# Substitutions in a nanobody against a bacterial transcriptional regulator

The target was a bacterial transcriptional regulator: MPHRKVTAIIRSDALEKVESRLQEFGVRGISVSRVKGYGEYANFYARDWLTSHARIEIFTAAEHAEQIVAAIIDAAHVGQAGDGIVAILPVEKLYRIRSRAEAFAGEI

The starting nanobody, numbered sequentially along its chain, was: QVQLQESGGGLVQPGGSLRLSCAASGSDTDSYAYGWYRQPPGKQREWVATILRKGNALYADSVKGRFAISRDNAKNTVYLQMNDLKPEDTAVYYCNAIRFDDNSWGQGTQVTVSS

A model of the two together, with the target as the first chain:
Amino acid sequence: MPHRKVTAIIRSDALEKVESRLQEFGVRGISVSRVKGYGEYANFYARDWLTSHARIEIFTAAEHAEQIVAAIIDAAHVGQAGDGIVAILPVEKLYRIRSRAEAFAGEI
Amino acid sequence: QVQLQESGGGLVQPGGSLRLSCAASGSDTDSYAYGWYRQPPGKQREWVATILRKGNALYADSVKGRFAISRDNAKNTVYLQMNDLKPEDTAVYYCNAIRFDDNSWGQGTQVTVSS
């Protein structure tokens, strides 16, 4: 499978630094959304006990997925509960809508 | 677009050191991130290290503390300093240059770590 999806959930305050590092690498595109959730640091006594995080999704060549993960971790890590998670998922087929065609290996 | 030429490979004993070089030529070579990959005998190519455009270095876990990547933009050259080499480091090492609109590879240089 020539493509991967990298997906990460990180603290909102780490987003700018992560975006900068991905830009320095030359990632062709990312999707960012705001999510609410809880994990290791949940405060069930707060009025809004769910906390805001950023979710990043990147489609990339399989050969680049590990270094993208390394860049995200390096930029987002502070060593505390709630730093987040990042995963690499296989992509069976990837298409470009504009060309109506399957993406070539290494194209992304 | 850039063209890449690796050099510096060879035969070395376990515990030894080598420095690989990757000469980049073409346009706008400073705007790329550069990486080293390796392909061990009979295995798939694997990522080793990357140096980002602004100089941040990233490493695969298997080489952290032993390898150091650097770049010299005045010479258009990327280096991989490999210390404390082990037999499992035996591979063809490839230089890679990446930017959002270009993904270029060198032809590779052989590193053999053997008694």
């Amino acid at each position: 499978m020539p493509h991967r999806k990298v997906t990460a959930i990180i603290r909102s305050d780490a987003l700018e630094k992560v975006e900068s590092r991905l830009q320095e690498f030359g990632v062709r595109g990312i999707s960012v959304s705001r999510v609410k959730g809880y994990g290791e640091y949940a405060n069930f006594y707060a009025r809004d006990w769910l906390t805001s995080h950023a979710r990043i999704e990147i489609f990339t060549a399989a050969e680049h997925a590990e270094q993208i993960v390394a860049a995200i971790i390096d930029a987002a890590h502070v060593g505390q509960a709630g730093d987040g998670i990042v995963a690499i998922l296989p992509v069976e087929k990837l298409y470009r809508i504009r060309s109506r065609a399957e993406a070539f290996a290494g194209e992304i | 677009q850039v063209q890449l030429q690796e050099s510096g490979g060879g035969l070395v004993q376990p515990g030894g050191s080598l420095r690989l070089s990757c000469a980049a030529s073409g346009s706008d070579t400073d705007s790329y991130a550069y990486g080293w990959y390796r392909q061990p005998p009979g295995k798939q190519r694997e990522w080793v290290a990357t140096i980002l455009r602004k100089g941040n270095a990233l490493y695969a876990d298997s080489v952290k503390g032993r390898f150091a990547i650097s770049r010299d933009n005045a010479k258009n050259t990327v280096y991989l300093q490999m210390n404390d080499l082990k037999p499992e480091d035996t591979a063809v090492y490839y230089c890679n240059a990446i930017r959002f609109d270009d993904n270029s590879w060198g032809q590779g240089t052989q590193v053999t770590v053997s008694s």

All structures and binding effects described here were predicted computationally, not measured.

## Round 1

With L58A in CDR2 and N96S in CDR3, predicted affinity fell sharply from that of the starting design. Nanobody Leu58 had rested against the target's helical Ala70, Ala71 and Asp74, whereas Asn96 had only grazed target His64. The variant could not be placed reliably. Shortening the leucine probably removed useful packing, although neither substitution was tested alone.

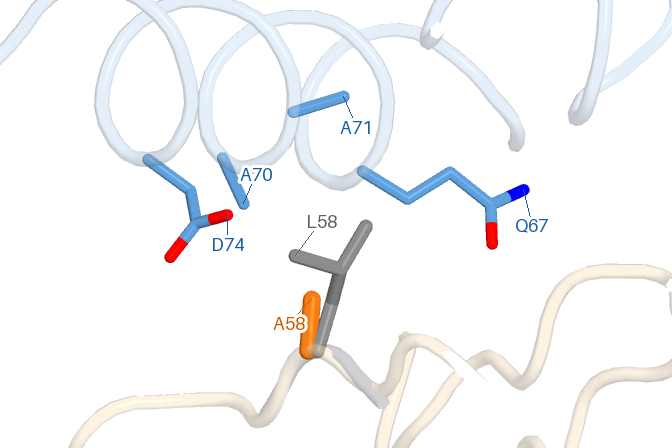
L58A is overlaid on the earlier pose, with the old side chain gray, the new one orange, and target Gln67, Ala70, Ala71 and Asp74 blue. Dashes in these pictures mark polar contacts in a single prediction; the text goes by what most predictions agree on, which may be fewer bonds.

## Round 2

The CDR3 substitutions I98V and F100M left predicted affinity essentially unchanged. Ile98 had touched target Phe25 and His64, while the shorter valine met target Ile108 instead. Met100 lay against target Gly26 and Arg28 but lacked the hydrogen bond from Phe100's backbone to that arginine. The starting design was retained.

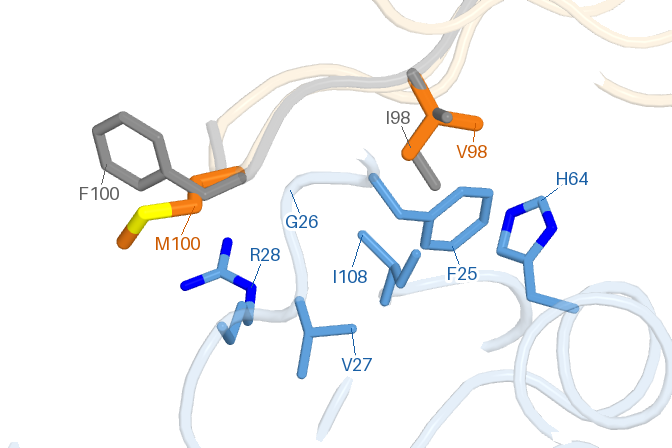
I98V and F100M are shown with target Phe25, Gly26, Arg28, His64 and Ile108.

## Round 3

A33S in CDR1 was paired with F100K in CDR3, and predicted affinity rose. Position 33 gave up its packing against target Phe25, position 100 lost its hold on target Arg28, and both new residues made only glancing contact. Elsewhere, framework Tyr37 exchanged a hydrogen bond to target Glu63's backbone for one to His64. These contacts did not clearly explain the gain, but the variant became the best design so far.

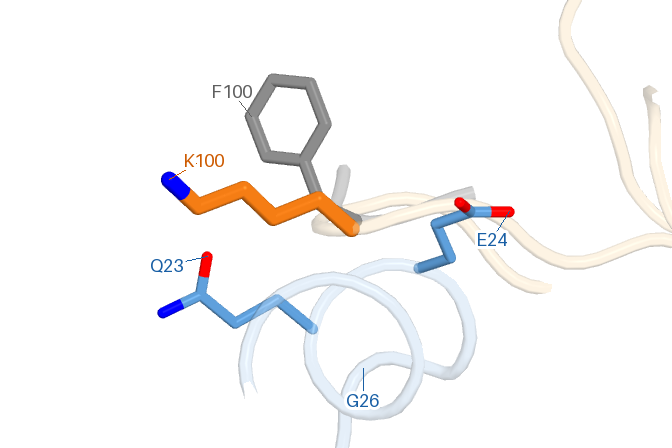
F100K is shown near target Gln23, Glu24 and Gly26, with the old nanobody overlaid on the new pose.

## Round 4

Combining T50A, L52F and R53Y in CDR2 with I98V made predicted affinity fall steeply. Nanobody Thr50, Leu52 and Ile98 had all contacted target Phe25. Thr50 had also hydrogen-bonded to target Gln67, and Arg53 had formed a salt bridge with target Glu24. No dependable pose emerged, perhaps because packing and polar contacts were disturbed together.

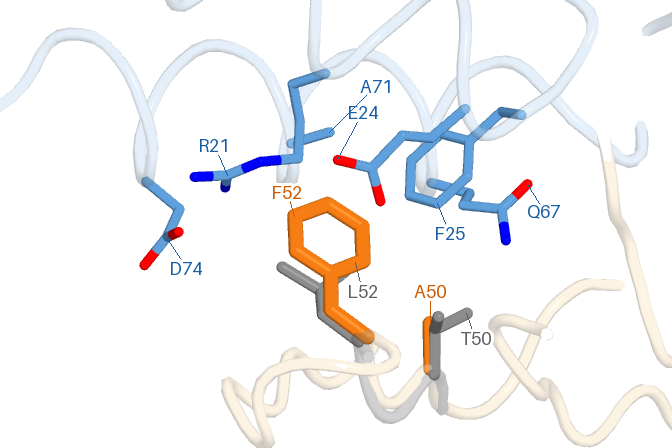
T50A and L52F are overlaid on the earlier pose beside target Arg21, Glu24, Phe25 and Gln67.

## Round 5

After R99Y and K100S in CDR3, predicted affinity fell a long way. Both original residues had merely brushed the target around Glu24 and Gly26. Tyr99 found no stable contact, and Ser100 scarcely reached target Arg28. Removing positive charges near a glutamate may have mattered, but such faint contacts did not explain so large a loss.

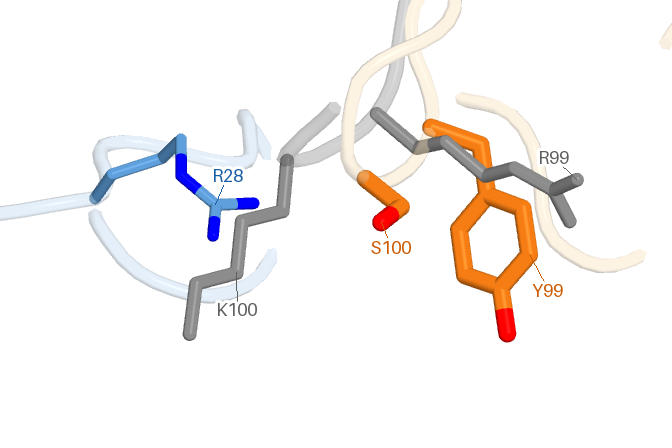
R99Y and K100S are shown with target Arg28, the old nanobody overlaid on the new pose.

## Round 6

S33T and L52Y lowered predicted affinity. Thr33 gained contact with target Phe25 and a hydrogen bond to the backbone of target Glu24. Tyr52 stayed against target Phe25, traded Arg21 for Glu24 and bonded to Gln67. Nanobody Thr50, however, lost contact with that phenylalanine, suggesting that the larger residues disturbed neighboring packing.

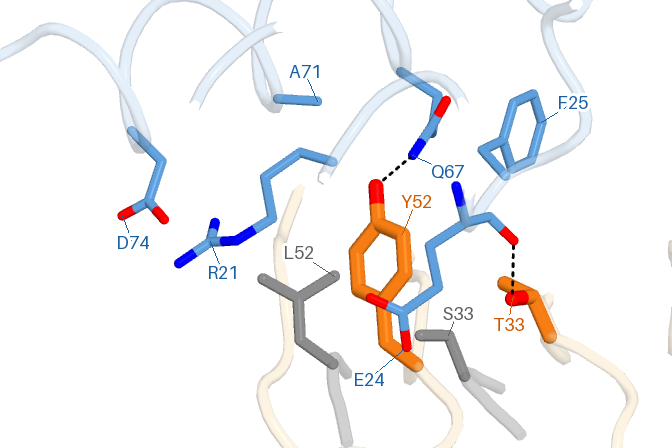
S33T and L52Y appear beside target Arg21, Glu24, Phe25 and Gln67.

## Round 7

With R53S and L58H in CDR2, predicted affinity fell. Serine could not replace Arg53's salt bridge to target Glu24. His58 hydrogen-bonded to target Asp74 and reached Phe25, but lost the leucine's contact with target Ala71. Either loss could have outweighed the new bond, and the round 3 design remained the best so far.

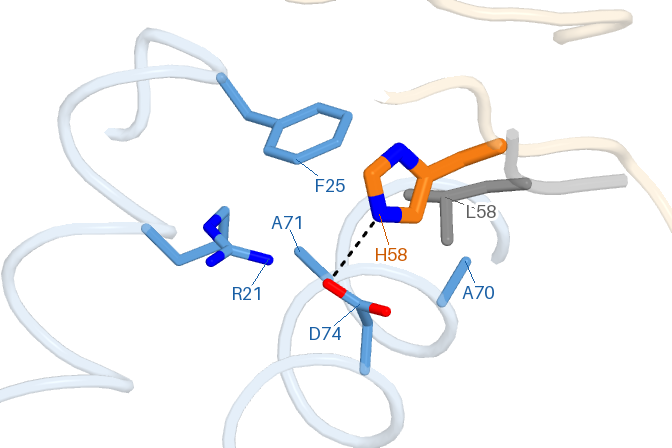
L58H is shown among target Phe25, Ala70, Ala71 and Asp74.

## Round 8

N56R in CDR2, together with I98L, R99N and N103D in CDR3, raised predicted affinity. Arg56 turned a hydrogen bond with target Asp74 into a salt bridge, despite lying near the target's positive Arg21. Leu98 kept contact with target Phe25 and added His64. Asp103 hydrogen-bonded to that histidine, where Asn103 had lacked a steady partner, while Asn99 stayed peripheral. Charge pairing and fuller packing may both have helped. All four substitutions were carried forward.

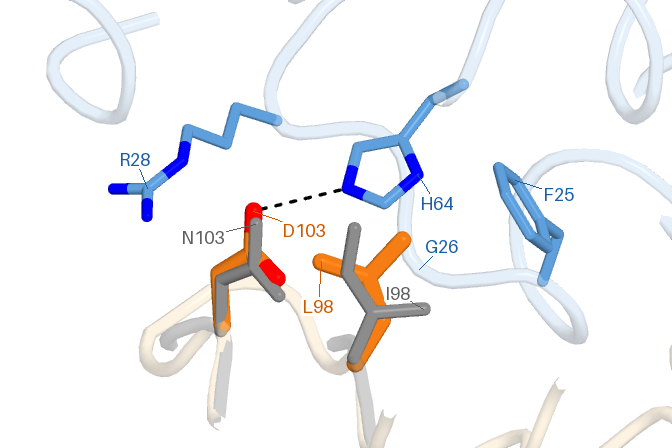
I98L and N103D are shown near target Phe25 and His64, with the old nanobody overlaid on the new pose.

## Round 9

S33N, L98F, K100D and D103L together brought a large fall in predicted affinity. Phe98 and Leu103 both lost their predecessors' contacts with target His64, and Asn33 bonded to the target backbone at Glu24 instead of Phe25. The backbone of nanobody Asp100 bonded to target Arg28, and neighboring Asp101 formed a salt bridge with it, but these gains apparently could not compensate.

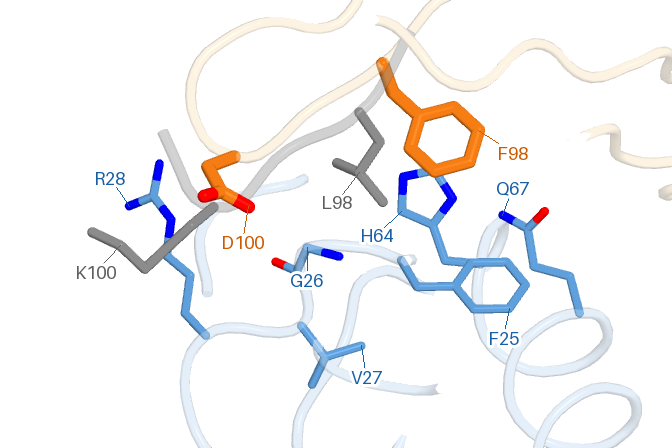
L98F and K100D appear with target Phe25, Arg28, His64 and Gln67.

## Round 10

Following L98I and D101N, predicted affinity held about steady. Isoleucine preserved the leucine's contacts with target Phe25 and His64, as might be expected of a similar aliphatic side chain. Position 101 only skimmed target Arg28, whether charged or neutral. The round 8 design was kept.

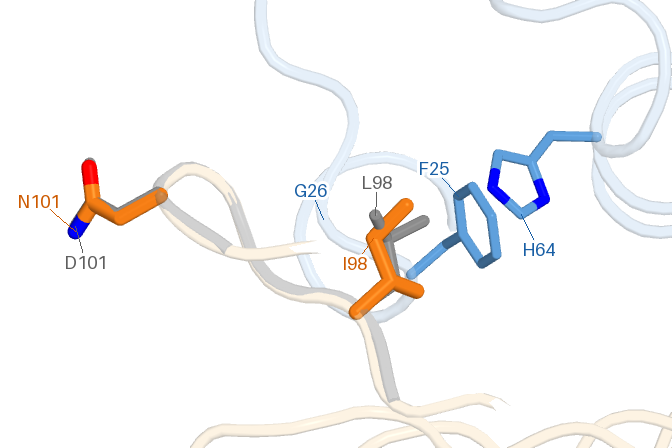
L98I and D101N are shown with target Phe25, Gly26 and His64.

## Round 11

T50V and D102S made no appreciable difference to predicted affinity. Valine, close to threonine in shape, maintained contact with target Phe25 and also touched Gln67, suggesting that the hydroxyl was dispensable here. Nanobody position 102 remained at the fringe, near target Arg28. Neither substitution was adopted.

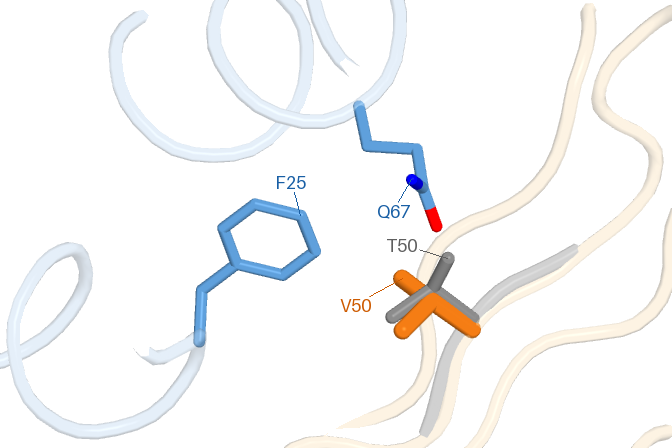
T50V is shown beside target Phe25 and Gln67.

## Round 12

When L52H was combined with L98F, predicted affinity fell sharply. His52 gained a hydrogen bond to target Glu24's backbone but lost contact with Arg21. Phe98 touched target Phe25 and Gln67 rather than Phe25 and His64, while nanobody Tyr37 lost its contacts with that glutamine. As in round 9, a ring at position 98 may have fitted poorly.

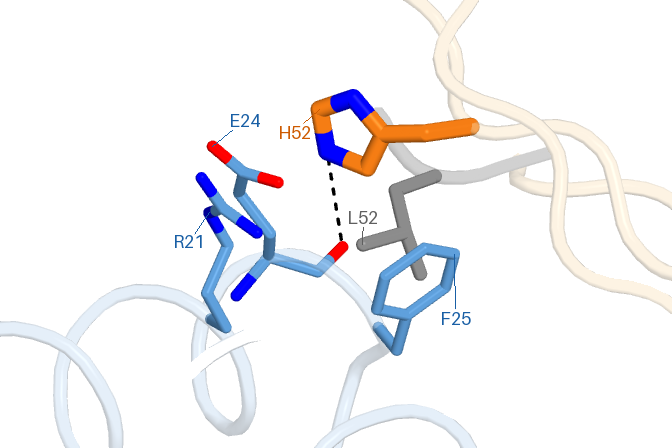
L52H appears next to target Arg21, Glu24 and Phe25.

## Round 13

R56K and L98I left predicted affinity much as it was. Lys56 reproduced the arginine's salt bridge to target Asp74 and its proximity to Arg21, and Ile98 again spanned target Phe25 and His64. Either positive side chain seemed adequate at position 56. The round 8 design remained the best so far.

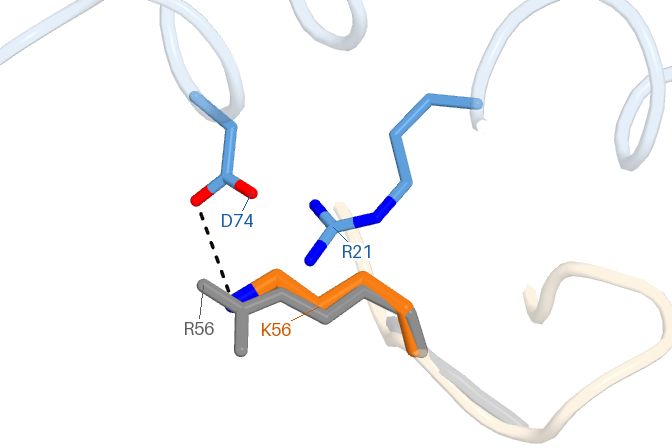
R56K is shown with target Arg21 and Asp74.

## Round 14

With A57P in CDR2 and D103Q in CDR3, predicted affinity rose. Asp103 had hydrogen-bonded to target His64, whereas the longer, neutral glutamine bonded to both His64 and the acidic Glu63. Position 57 had no lasting target contact before or after, although proline might have stiffened the loop. Their contributions were not separated, and both entered the best design so far.

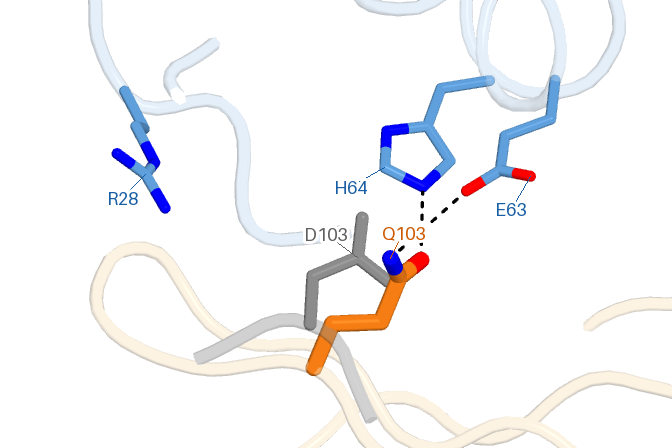
D103Q is shown near target Arg28, Glu63 and His64.

## Round 15

S33N and L98N produced a fall in predicted affinity. Both asparagines touched target Phe25, but the hydrogen bond from position 33 shifted along the target backbone to Glu24. Asn98 bonded to target Phe25's backbone and lost contact with His64. A polar amide was plausibly a poor replacement for leucine against these rings.

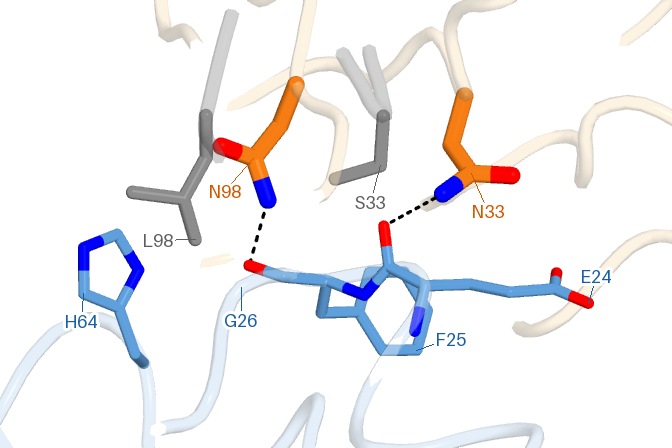
S33N and L98N appear with target Glu24, Phe25, Gly26 and His64.

## Round 16

On introducing L58M, L98Y, D101M and Q103N, predicted affinity fell steeply. Met58 exchanged contact with target Asp74 for Gln67, and the shorter Asn103 bonded to target Glu63 but no longer to His64. Met101 remained marginal. Tyr98 retained target Phe25 and His64, added Gly26 and bonded to the backbone of Ile108. Its bulk may have shifted the interface, since nanobody Arg53 lost a backbone hydrogen bond to target Glu24, but no single cause was isolated.

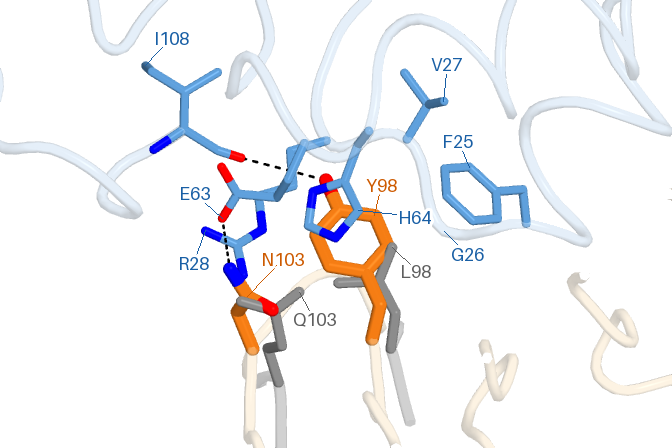
L98Y and Q103N are shown among target Phe25, Gly26, Glu63, His64 and Ile108.

## What the target wants from a binder

The best design overall came from round 14 and carried A33S, N56R, A57P, I98L, R99N, F100K and N103Q. Its predicted affinity was far above that of the starting nanobody, and its interface was modelled with confidence.

Its sequence was: QVQLQESGGGLVQPGGSLRLSCAASGSDTDSYSYGWYRQPPGKQREWVATILRKGRPLYADSVKGRFAISRDNAKNTVYLQMNDLKPEDTAVYYCNALNKDDQSWGQGTQVTVSS

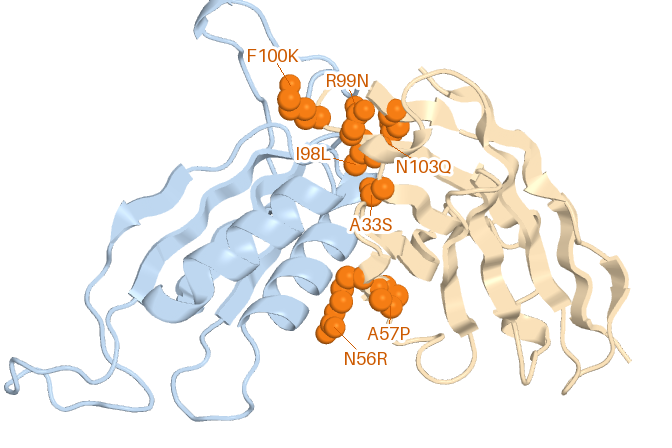
The final complex is shown with the target pale blue, the nanobody pale orange and the side chains that differ from the start as orange spheres.

The predictions favored small or aliphatic side chains around target Phe25, supplied by nanobody Ser33, Thr50, Leu52 and Leu98. Valine was tolerated at position 50 and isoleucine at 98. Along the target helix from Glu63 to Asp74, nanobody Trp47 and Leu58 provided packing, while Tyr37 and Arg45 made polar contacts. Of these, only Leu58 was varied.

Around this core, the favored design placed a positive residue at position 56 beside target Asp74 and a glutamine at 103 between target Glu63 and His64. It also kept nanobody Arg53 and Lys54 against target Glu24, and bonded to target Arg28 through the backbone of Lys100.

The predictions disfavored variants with aromatic rings at nanobody positions 52 or 98, asparagine at 33 or 98, or replacements for Arg53 or Leu58. Because substitutions always came in groups, these individual preferences remain inferences. New hydrogen bonds often appeared even as predicted affinity fell, so an added bond was no assurance of improvement when existing packing was disturbed.